Mutating a nanobody against a winged helix-turn-helix protein

The target is a winged helix-turn-helix domain-containing protein from Pasteurellaceae, possibly just one domain of it.

Target sequence: MNTIKDTSTATQRQEIIKALRLGSKSTIQFREEMGICSPAPRVKELRERGFDISTSYRQETDTAGVKHRIGVYTLIAEPETKGIGGK

The site combines a helical surface with loops near the target's C-terminus. Charged residues, including E15, K18, R21 and K82, lie beside nonpolar ones such as I17, L22, M34, F51 and P79. The binder is a nanobody, numbered sequentially rather than by an antibody scheme.

Starting nanobody: QVQLQESGGGLVQAGGSLRLSCAASGSDFSDYTMDWDRQAPGKQRELVATISSNGRTLYADSVKGRFTISRDNAKNTVYLQMNSLKPEDTAVYYCNAFLIDDDGELAEYWGQGTQVTVSS

Here is the predicted structure of the unmutated complex.
Amino acid sequence: MNTIKDTSTATQRQEIIKALRLGSKSTIQFREEMGICSPAPRVKELRERGFDISTSYRQETDTAGVKHRIGVYTLIAEPETKGIGGK
Amino acid sequence: QVQLQESGGGLVQAGGSLRLSCAASGSDFSDYTMDWDRQAPGKQRELVATISSNGRTLYADSVKGRFTISRDNAKNTVYLQMNSLKPEDTAVYYCNAFLIDDDGELAEYWGQGTQVTVSS
């Protein structure tokens, strides 16, 4: 049985942006649906590159009554692309 | 730099199938995330399907289970297999190449689009 493996950081940054273009994604969705176990460092790198990504939180209580704080990412804006129209 | 050319669009009956192709020219095709987007008259362009450099795919909810994106890096080509087509799928379909390079610079390229028309 293989552990969950991260893709390269460059690939993960691109995957995160494309996922967020489709809608908000939680940390759980990144891990379970995309194999991205630690999205936060990649999101920090994307913010440094000019992406406006908000993080909101929702609280979930499991059946044992334990509260879990779940991060949810939303893409608000993207920087200009390099190319003819880029700046 | 990347140039993209879509093909395979046309008129198809509802319930039918169509396969779009996008040929890319330029270096480093395998590093790009490739998308299909669509734009219907009077609507904003929307992302339909995306395939990462490692082959991971994601789909808009409206097409999930009906559309399949794939890529052939040896041919520098990305495909969209569209099954169970509905009149609501009528749009111009655009191929997109997206890269965030090692220096953090963003590159995004678009094709000119191919028309897909689904009639009843």

Every verdict on binding comes from a prediction, and the structures too are computed rather than measured. Each round mutates the incumbent, the best nanobody so far, and is judged against it.

Round 1. Problem: The mutations are L to K at position 58 (CDR2) and E to D at position 108 (CDR3). L58 rests on target A19, L22 and M34, while E108 forms salt bridges with target K18 and R21 and touches T81. Does the pair help or hurt predicted binding? Solution: It hurts. No reliable pose emerges. A charge on a nonpolar patch and a shortened acid are both plausible causes.

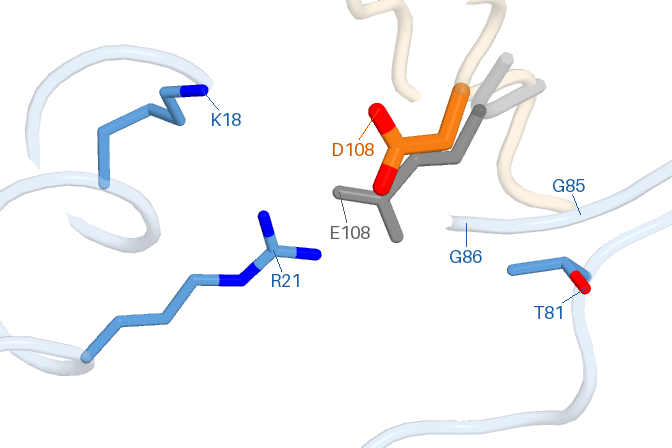
E to D at position 108 near target K18, R21 and T81, with the old side chain gray, the new one orange and target residues blue. The close-ups each come from a single predicted structure, whose polar contacts are dashed; the discussion ignores those that don't recur across predictions.

Round 2. Problem: The mutations are T to E at position 33 (CDR1) and R to Y at position 56 (CDR2). T33 hydrogen-bonds to target Q14 and touches K18. R56 pairs with target E15, lies against M34 and hydrogen-bonds to its backbone. Is the variant predicted to strengthen or weaken binding? Solution: It is predicted to weaken it greatly. With no dependable placement, neither mutation can be singled out.

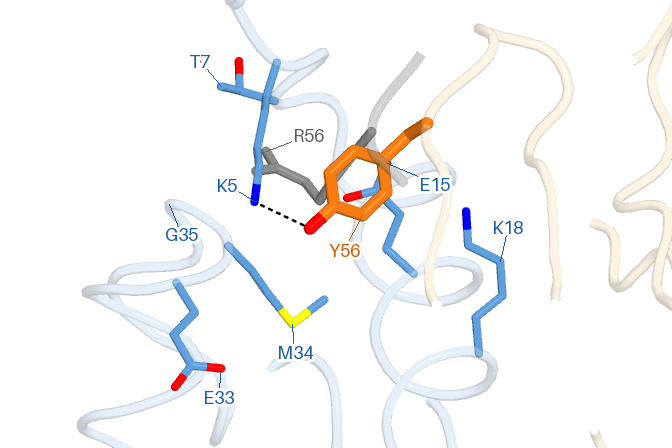
R to Y at position 56 near target E15, E33 and M34.

Round 3. Problem: Take F to M at position 98 (CDR3) with E to D at position 108. F98 covers target Q14, I17 and K18, and E108 bridges K18 and R21. In your view, does the modelled binder stick better? Solution: No, predicted binding worsens. M98 loses target Q14, and D108 keeps R21 but loses K18. New contacts from binder D35 and I100 apparently do not compensate.

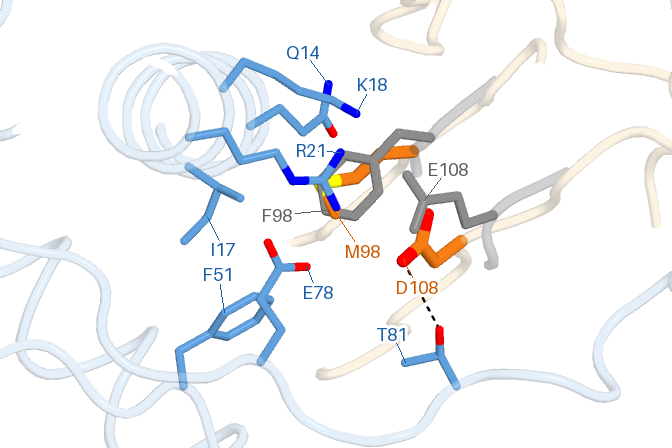
F to M at position 98 and E to D at position 108 near target Q14, I17, K18 and R21.

Round 4. Problem: Now E to D at position 108 stands alone, replacing the acid that pairs with target K18 and R21. What is the predicted consequence? Solution: Binding is predicted to become weaker, and the pose is uncertain. Aspartate keeps the charge but is one carbon shorter, so reach probably matters. This mutation may also contribute to the losses in rounds 1 and 3.

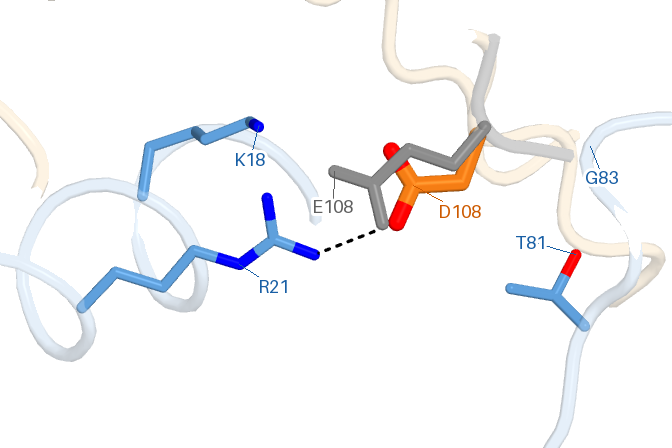
E to D at position 108 near target K18, R21 and T81.

Round 5. Problem: The mutation is G to P at position 104, where CDR3 only grazes target R49. Does it help or hurt predicted binding? Solution: It hurts badly, leaving no trustworthy pose. The faint original contact cannot explain this. Glycine allows backbone angles that proline forbids, so the loop's shape may depend on it.

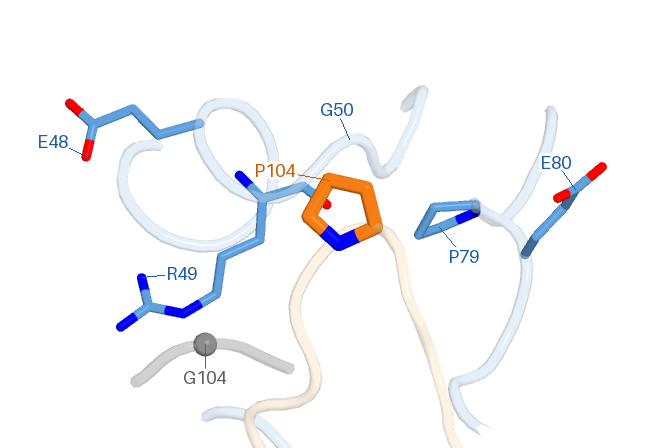
G to P at position 104, overlaid on the incumbent's pose near target E48, R49 and G50.

Round 6. Problem: The mutation is N to Y at position 54, a CDR2 residue that brushes target T11 and E15. Should predicted binding strengthen or weaken? Solution: It weakens. Y54 lies against both residues and hydrogen-bonds to E15, but binder S52 and S53 lose their hydrogen bonds to target E15 and T11. The ring seems to unsettle its neighbours, a cost not offset by binder D35 gaining a salt bridge to target R21.

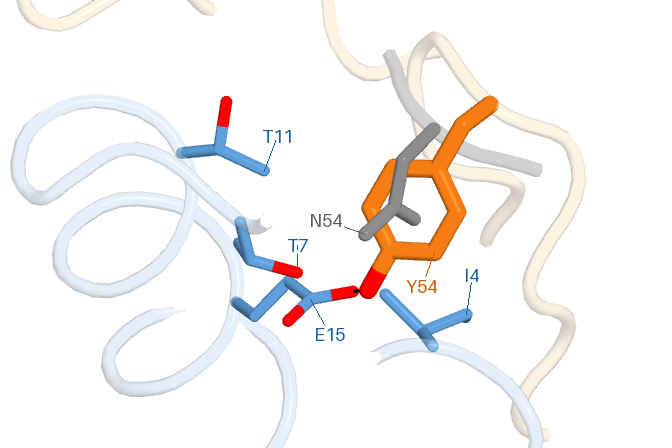
N to Y at position 54 near target T11 and E15.

Round 7. Problem: Take T to A at position 33 with E to T at position 105 (CDR3). T33 engages target Q14 and K18, while E105 scarcely meets target K82. Would you expect the binder to stick better? Solution: No, predicted binding stays roughly where it was, and the incumbent remains. A33 only skims Q14 and K18, T105 has no lasting contact, and binder D35 gains a salt bridge to target R21. The T33 hydrogen bond looks dispensable, unless the other changes mask its loss.

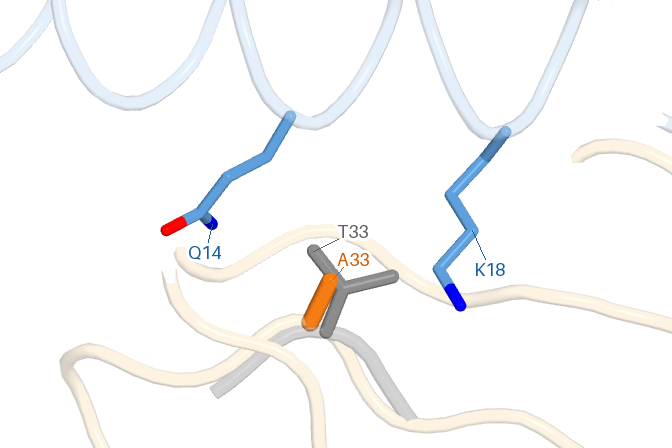
T to A at position 33 near target Q14 and K18.

Round 8. Problem: The CDR3 mutations are N to R at position 96 and E to G at position 105. N96 hydrogen-bonds to target K18, and E105 grazes target K82. What follows for predicted binding? Solution: It becomes weaker. R96 puts positive charge beside target K18 and R21, while G105 still grazes K82. Repulsion is the likeliest reason, although the two mutations are not separated.

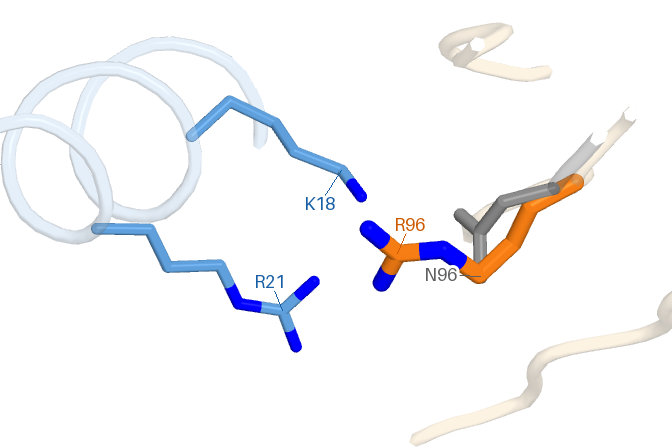
N to R at position 96 near target K18 and R21.

Round 9. Problem: The mutations are L to A at position 58 and L to Y at position 106 (CDR3). L58 covers target A19, L22 and M34. L106 sits against target F51, P79 and T81, with a backbone hydrogen bond to K82. Do they help or hurt predicted binding? Solution: They hurt severely, and no convincing pose remains. Alanine may underfill one nonpolar patch, tyrosine may crowd the other, or both.

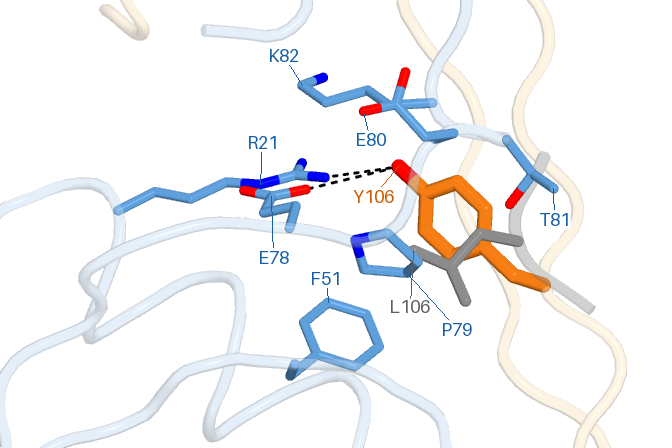
L to Y at position 106 near target F51, P79, T81 and K82.

Round 10. Problem: The CDR3 mutations are F to K at position 98 and A to Y at position 107. F98 lies across target Q14, I17 and K18, and A107 brushes target K82. Is binding predicted to strengthen or weaken? Solution: It is predicted to weaken sharply, with no reliable placement. Lysine would remove a ring and set positive charge beside target K18, a plausible cause that this round alone cannot establish.

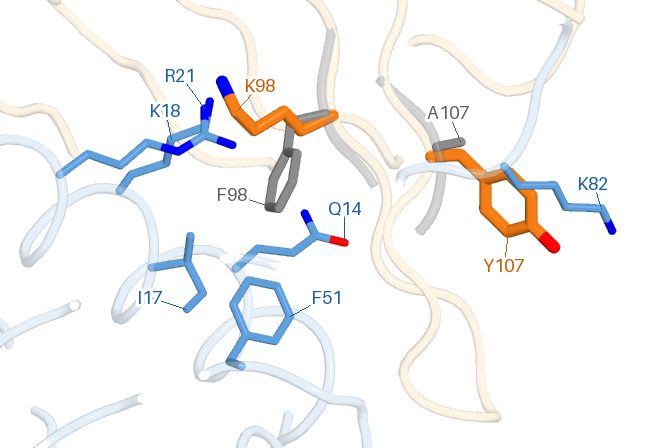
F to K at position 98 and A to Y at position 107, overlaid on the incumbent's pose near target I17, K18 and K82.

Round 11. Problem: Take L to S at position 99 with D to N at position 102, both in CDR3. L99 only skims target Q14, and D102 only skims target R49. Do you think the modelled binder sticks better? Solution: No, predicted binding worsens. S99 still skims Q14, and N102 gains a hydrogen bond to R49 involving the backbone. These contacts do not explain the loss.

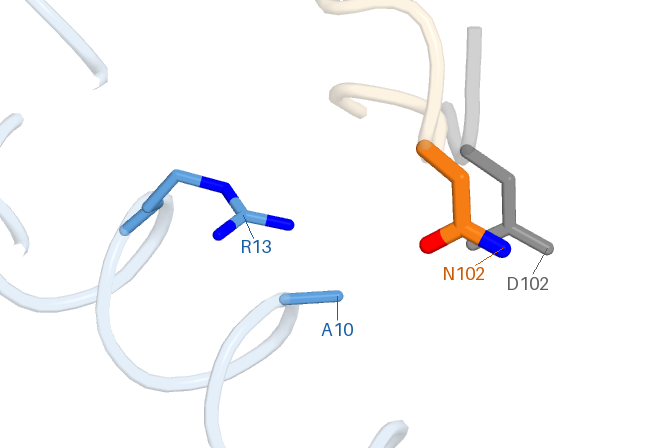
D to N at position 102 near target A10 and R13.

Round 12. Problem: The mutations are F to Y at position 98 and A to Y at position 107. Again, F98 covers target Q14, I17 and K18, and A107 grazes target K82. What is the predicted consequence? Solution: Predicted binding becomes stronger, and this variant is the new incumbent. Y98 stays on I17 and K18, Y107 settles against K82, and binder E108 no longer sits near the like charge of target E78. Only position 98 differs from round 10, so tyrosine suits it far better than lysine. Credit for the gain cannot be divided between the two tyrosines.

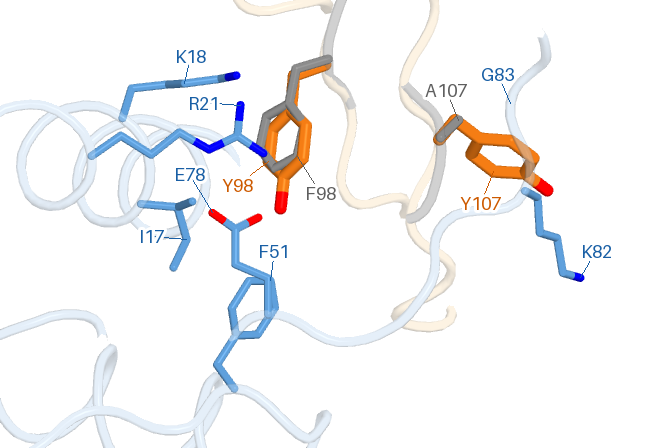
F to Y at position 98 and A to Y at position 107 near target I17, K18 and K82.

Round 13. Problem: The mutation is T to V at position 50, a CDR2 residue resting on target K18. Does it help or hurt predicted binding? Solution: It helps, and V50 is carried forward. Valine keeps the contact, while binder D35 stops packing against K18 but retains its salt bridge. Swapping a hydroxyl for a methyl probably suits the lysine's hydrocarbon stem.

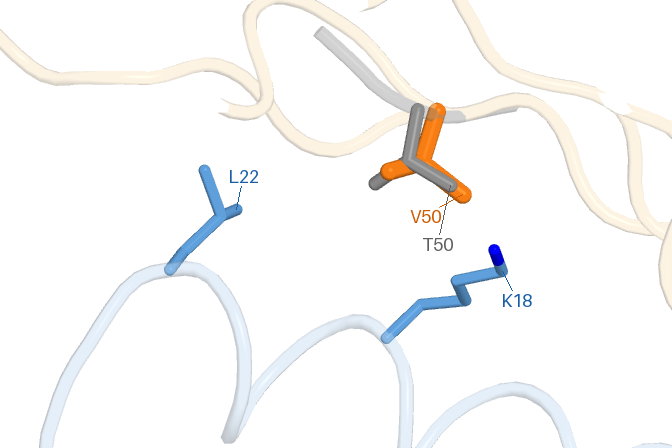
T to V at position 50 near target K18 and L22.

Round 14. Problem: The mutation is L to T at position 99, where leucine has only a glancing contact with target Q14. Is binding predicted to strengthen or weaken? Solution: It is predicted to weaken greatly. T99 hydrogen-bonds to Q14, but binder I100 loses its backbone hydrogen bond to that residue. Leucine may support the conformation of CDR3, which would also fit the loss with serine in round 11.

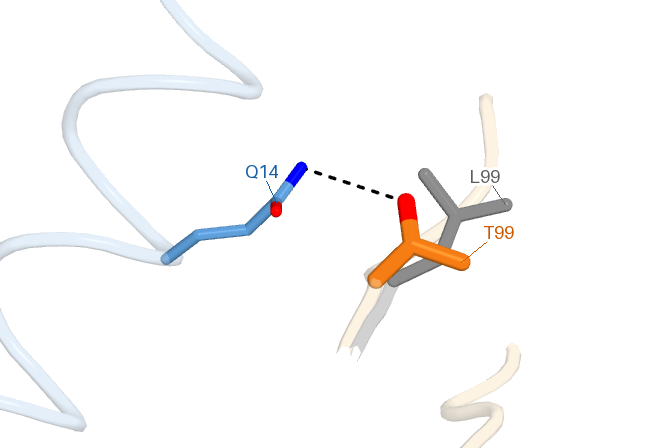
L to T at position 99 near target Q14.

Round 15. Problem: Take D to Y at position 35 (CDR1) with S to N at position 52 (CDR2). D35 forms a salt bridge with target K18, and S52 touches and hydrogen-bonds to target E15. Would you expect the binder to stick better? Solution: No, predicted binding is much worse. N52 keeps the E15 bond and adds target T11. Y35 lies on K18 and hydrogen-bonds to target R21, but the salt bridge disappears, as do contacts from binder T33 and N96 to K18 and from L47 to R21. Disruption around K18 is the likelier cause, though neither mutation is tested alone.

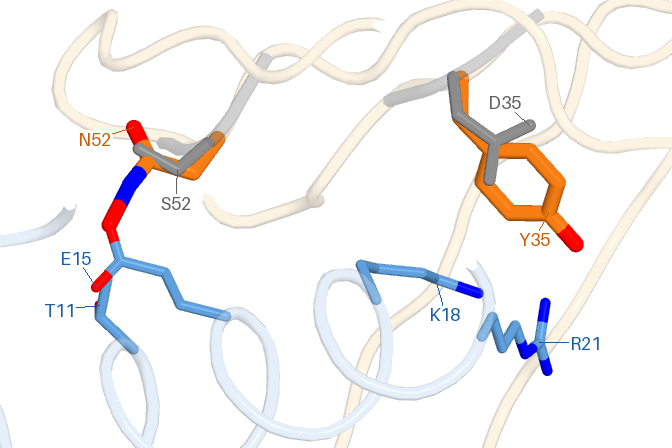
D to Y at position 35 and S to N at position 52 near target T11, E15, K18 and R21.

Round 16. Problem: The CDR3 mutations are D to S at position 101 and L to I at position 106. D101 has no lasting target contact. L106 rests on target F51, P79 and T81 and pairs backbones with K82. What follows for predicted binding? Solution: It becomes stronger, and both mutations join the incumbent. I106 keeps all those contacts, S101 grazes target R49, and binder E105 now lies against target K82. The loop may seat better, but the contacts do not reveal which mutation is responsible.

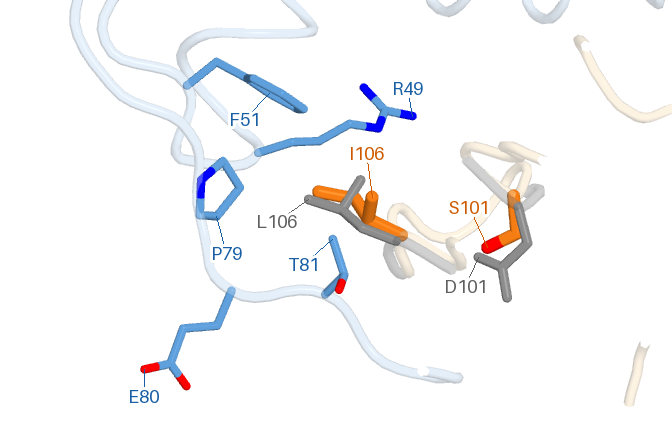
D to S at position 101 and L to I at position 106 near target R49, F51, P79 and T81.

Round 17. Problem: The mutations are R to L at position 56 and E to D at position 105. R56 forms a salt bridge with target E15 and both touches and hydrogen-bonds to M34. E105 now lies against target K82 and forms a salt bridge with it. Do they help or hurt predicted binding? Solution: They help, and both are kept. L56 gives up the polar bonds but rests on E15 and M34, D105 preserves the K82 pairing, and binder N54 settles on target T11. Nonpolar contact may serve position 56 as well as charge does, although either mutation could supply the gain.

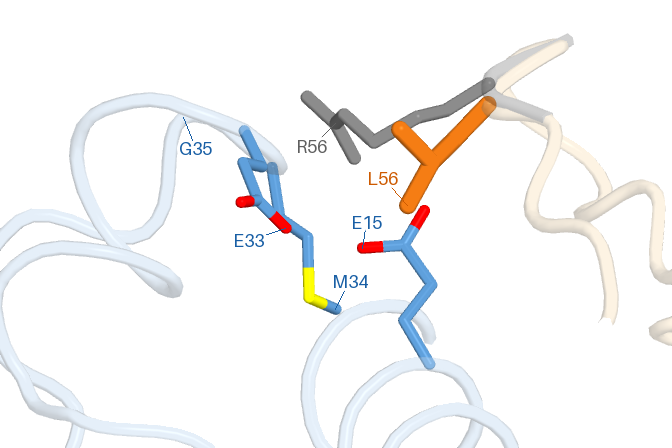
R to L at position 56 near target E15, E33 and M34.

Round 18. Problem: The mutations are S to F at position 52 and I to T at position 106. S52 hydrogen-bonds to target E15, while I106 covers target F51, P79 and T81. Is binding predicted to strengthen or weaken? Solution: It is predicted to weaken, so the incumbent stays. F52 lies on target E15 and K18 without the hydrogen bond. Binder S53 and N54 lose target T11, and binder D31 loses Q14, though N54 gains a bond to E15. T106 keeps T81 and the backbone bond to K82 but loses F51 and P79. Both a disturbed CDR2 and reduced nonpolar contact could contribute.

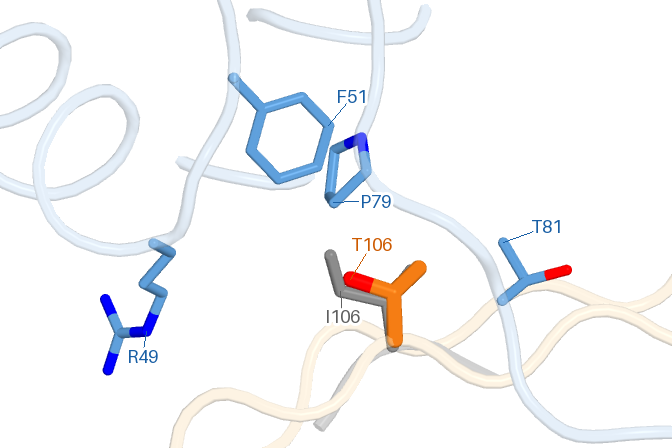
I to T at position 106 near target F51, P79 and T81.

The best design comes from round 17 and carries V50, L56, Y98, S101, D105, I106 and Y107. It is predicted to bind far better than the starting nanobody, with a confidently modelled interface.

Final nanobody: QVQLQESGGGLVQAGGSLRLSCAASGSDFSDYTMDWDRQAPGKQRELVAVISSNGLTLYADSVKGRFTISRDNAKNTVYLQMNSLKPEDTAVYYCNAYLISDDGDIYEYWGQGTQVTVSS

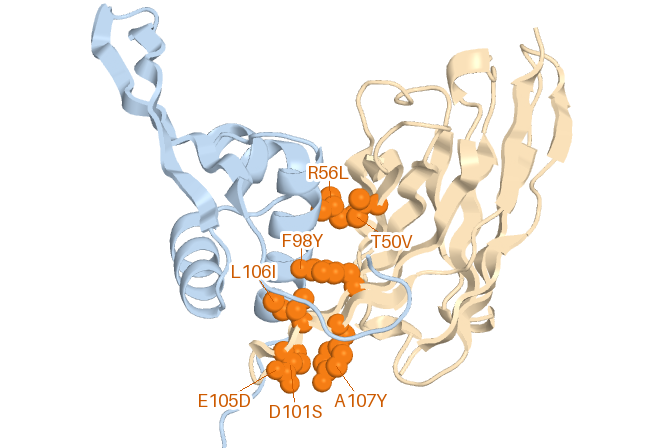
The final complex, with the target pale blue, the binder pale orange and side chains that differ from the start as orange spheres.

Around target K18 and R21, the predictions favor acidic and polar partners for the charged tips: binder D35, N96 and the long E108. Beside the K18 stem they favor valine at binder position 50 and an aromatic ring at 98, which also covers target I17. Variants that add positive charge here, or shorten E108, fare worse.

Elsewhere, the favored design uses aliphatic side chains: binder L56 and L58 on target M34, L47 on L22, I100 on F51, and I106 on F51 and P79. Small polar S52 and S53 meet target E15 and T11, while binder D105, Y107 and backbone hydrogen bonds hold target K82. Several of these preferences rest on paired mutations or untested positions and remain tentative.

The predictions disfavor bulky rings at binder positions 52 and 54, small polar replacements for L99, and proline in place of G104. Even residues that hardly meet the target can matter, and a new hydrogen bond may be a poor trade when it displaces an existing one.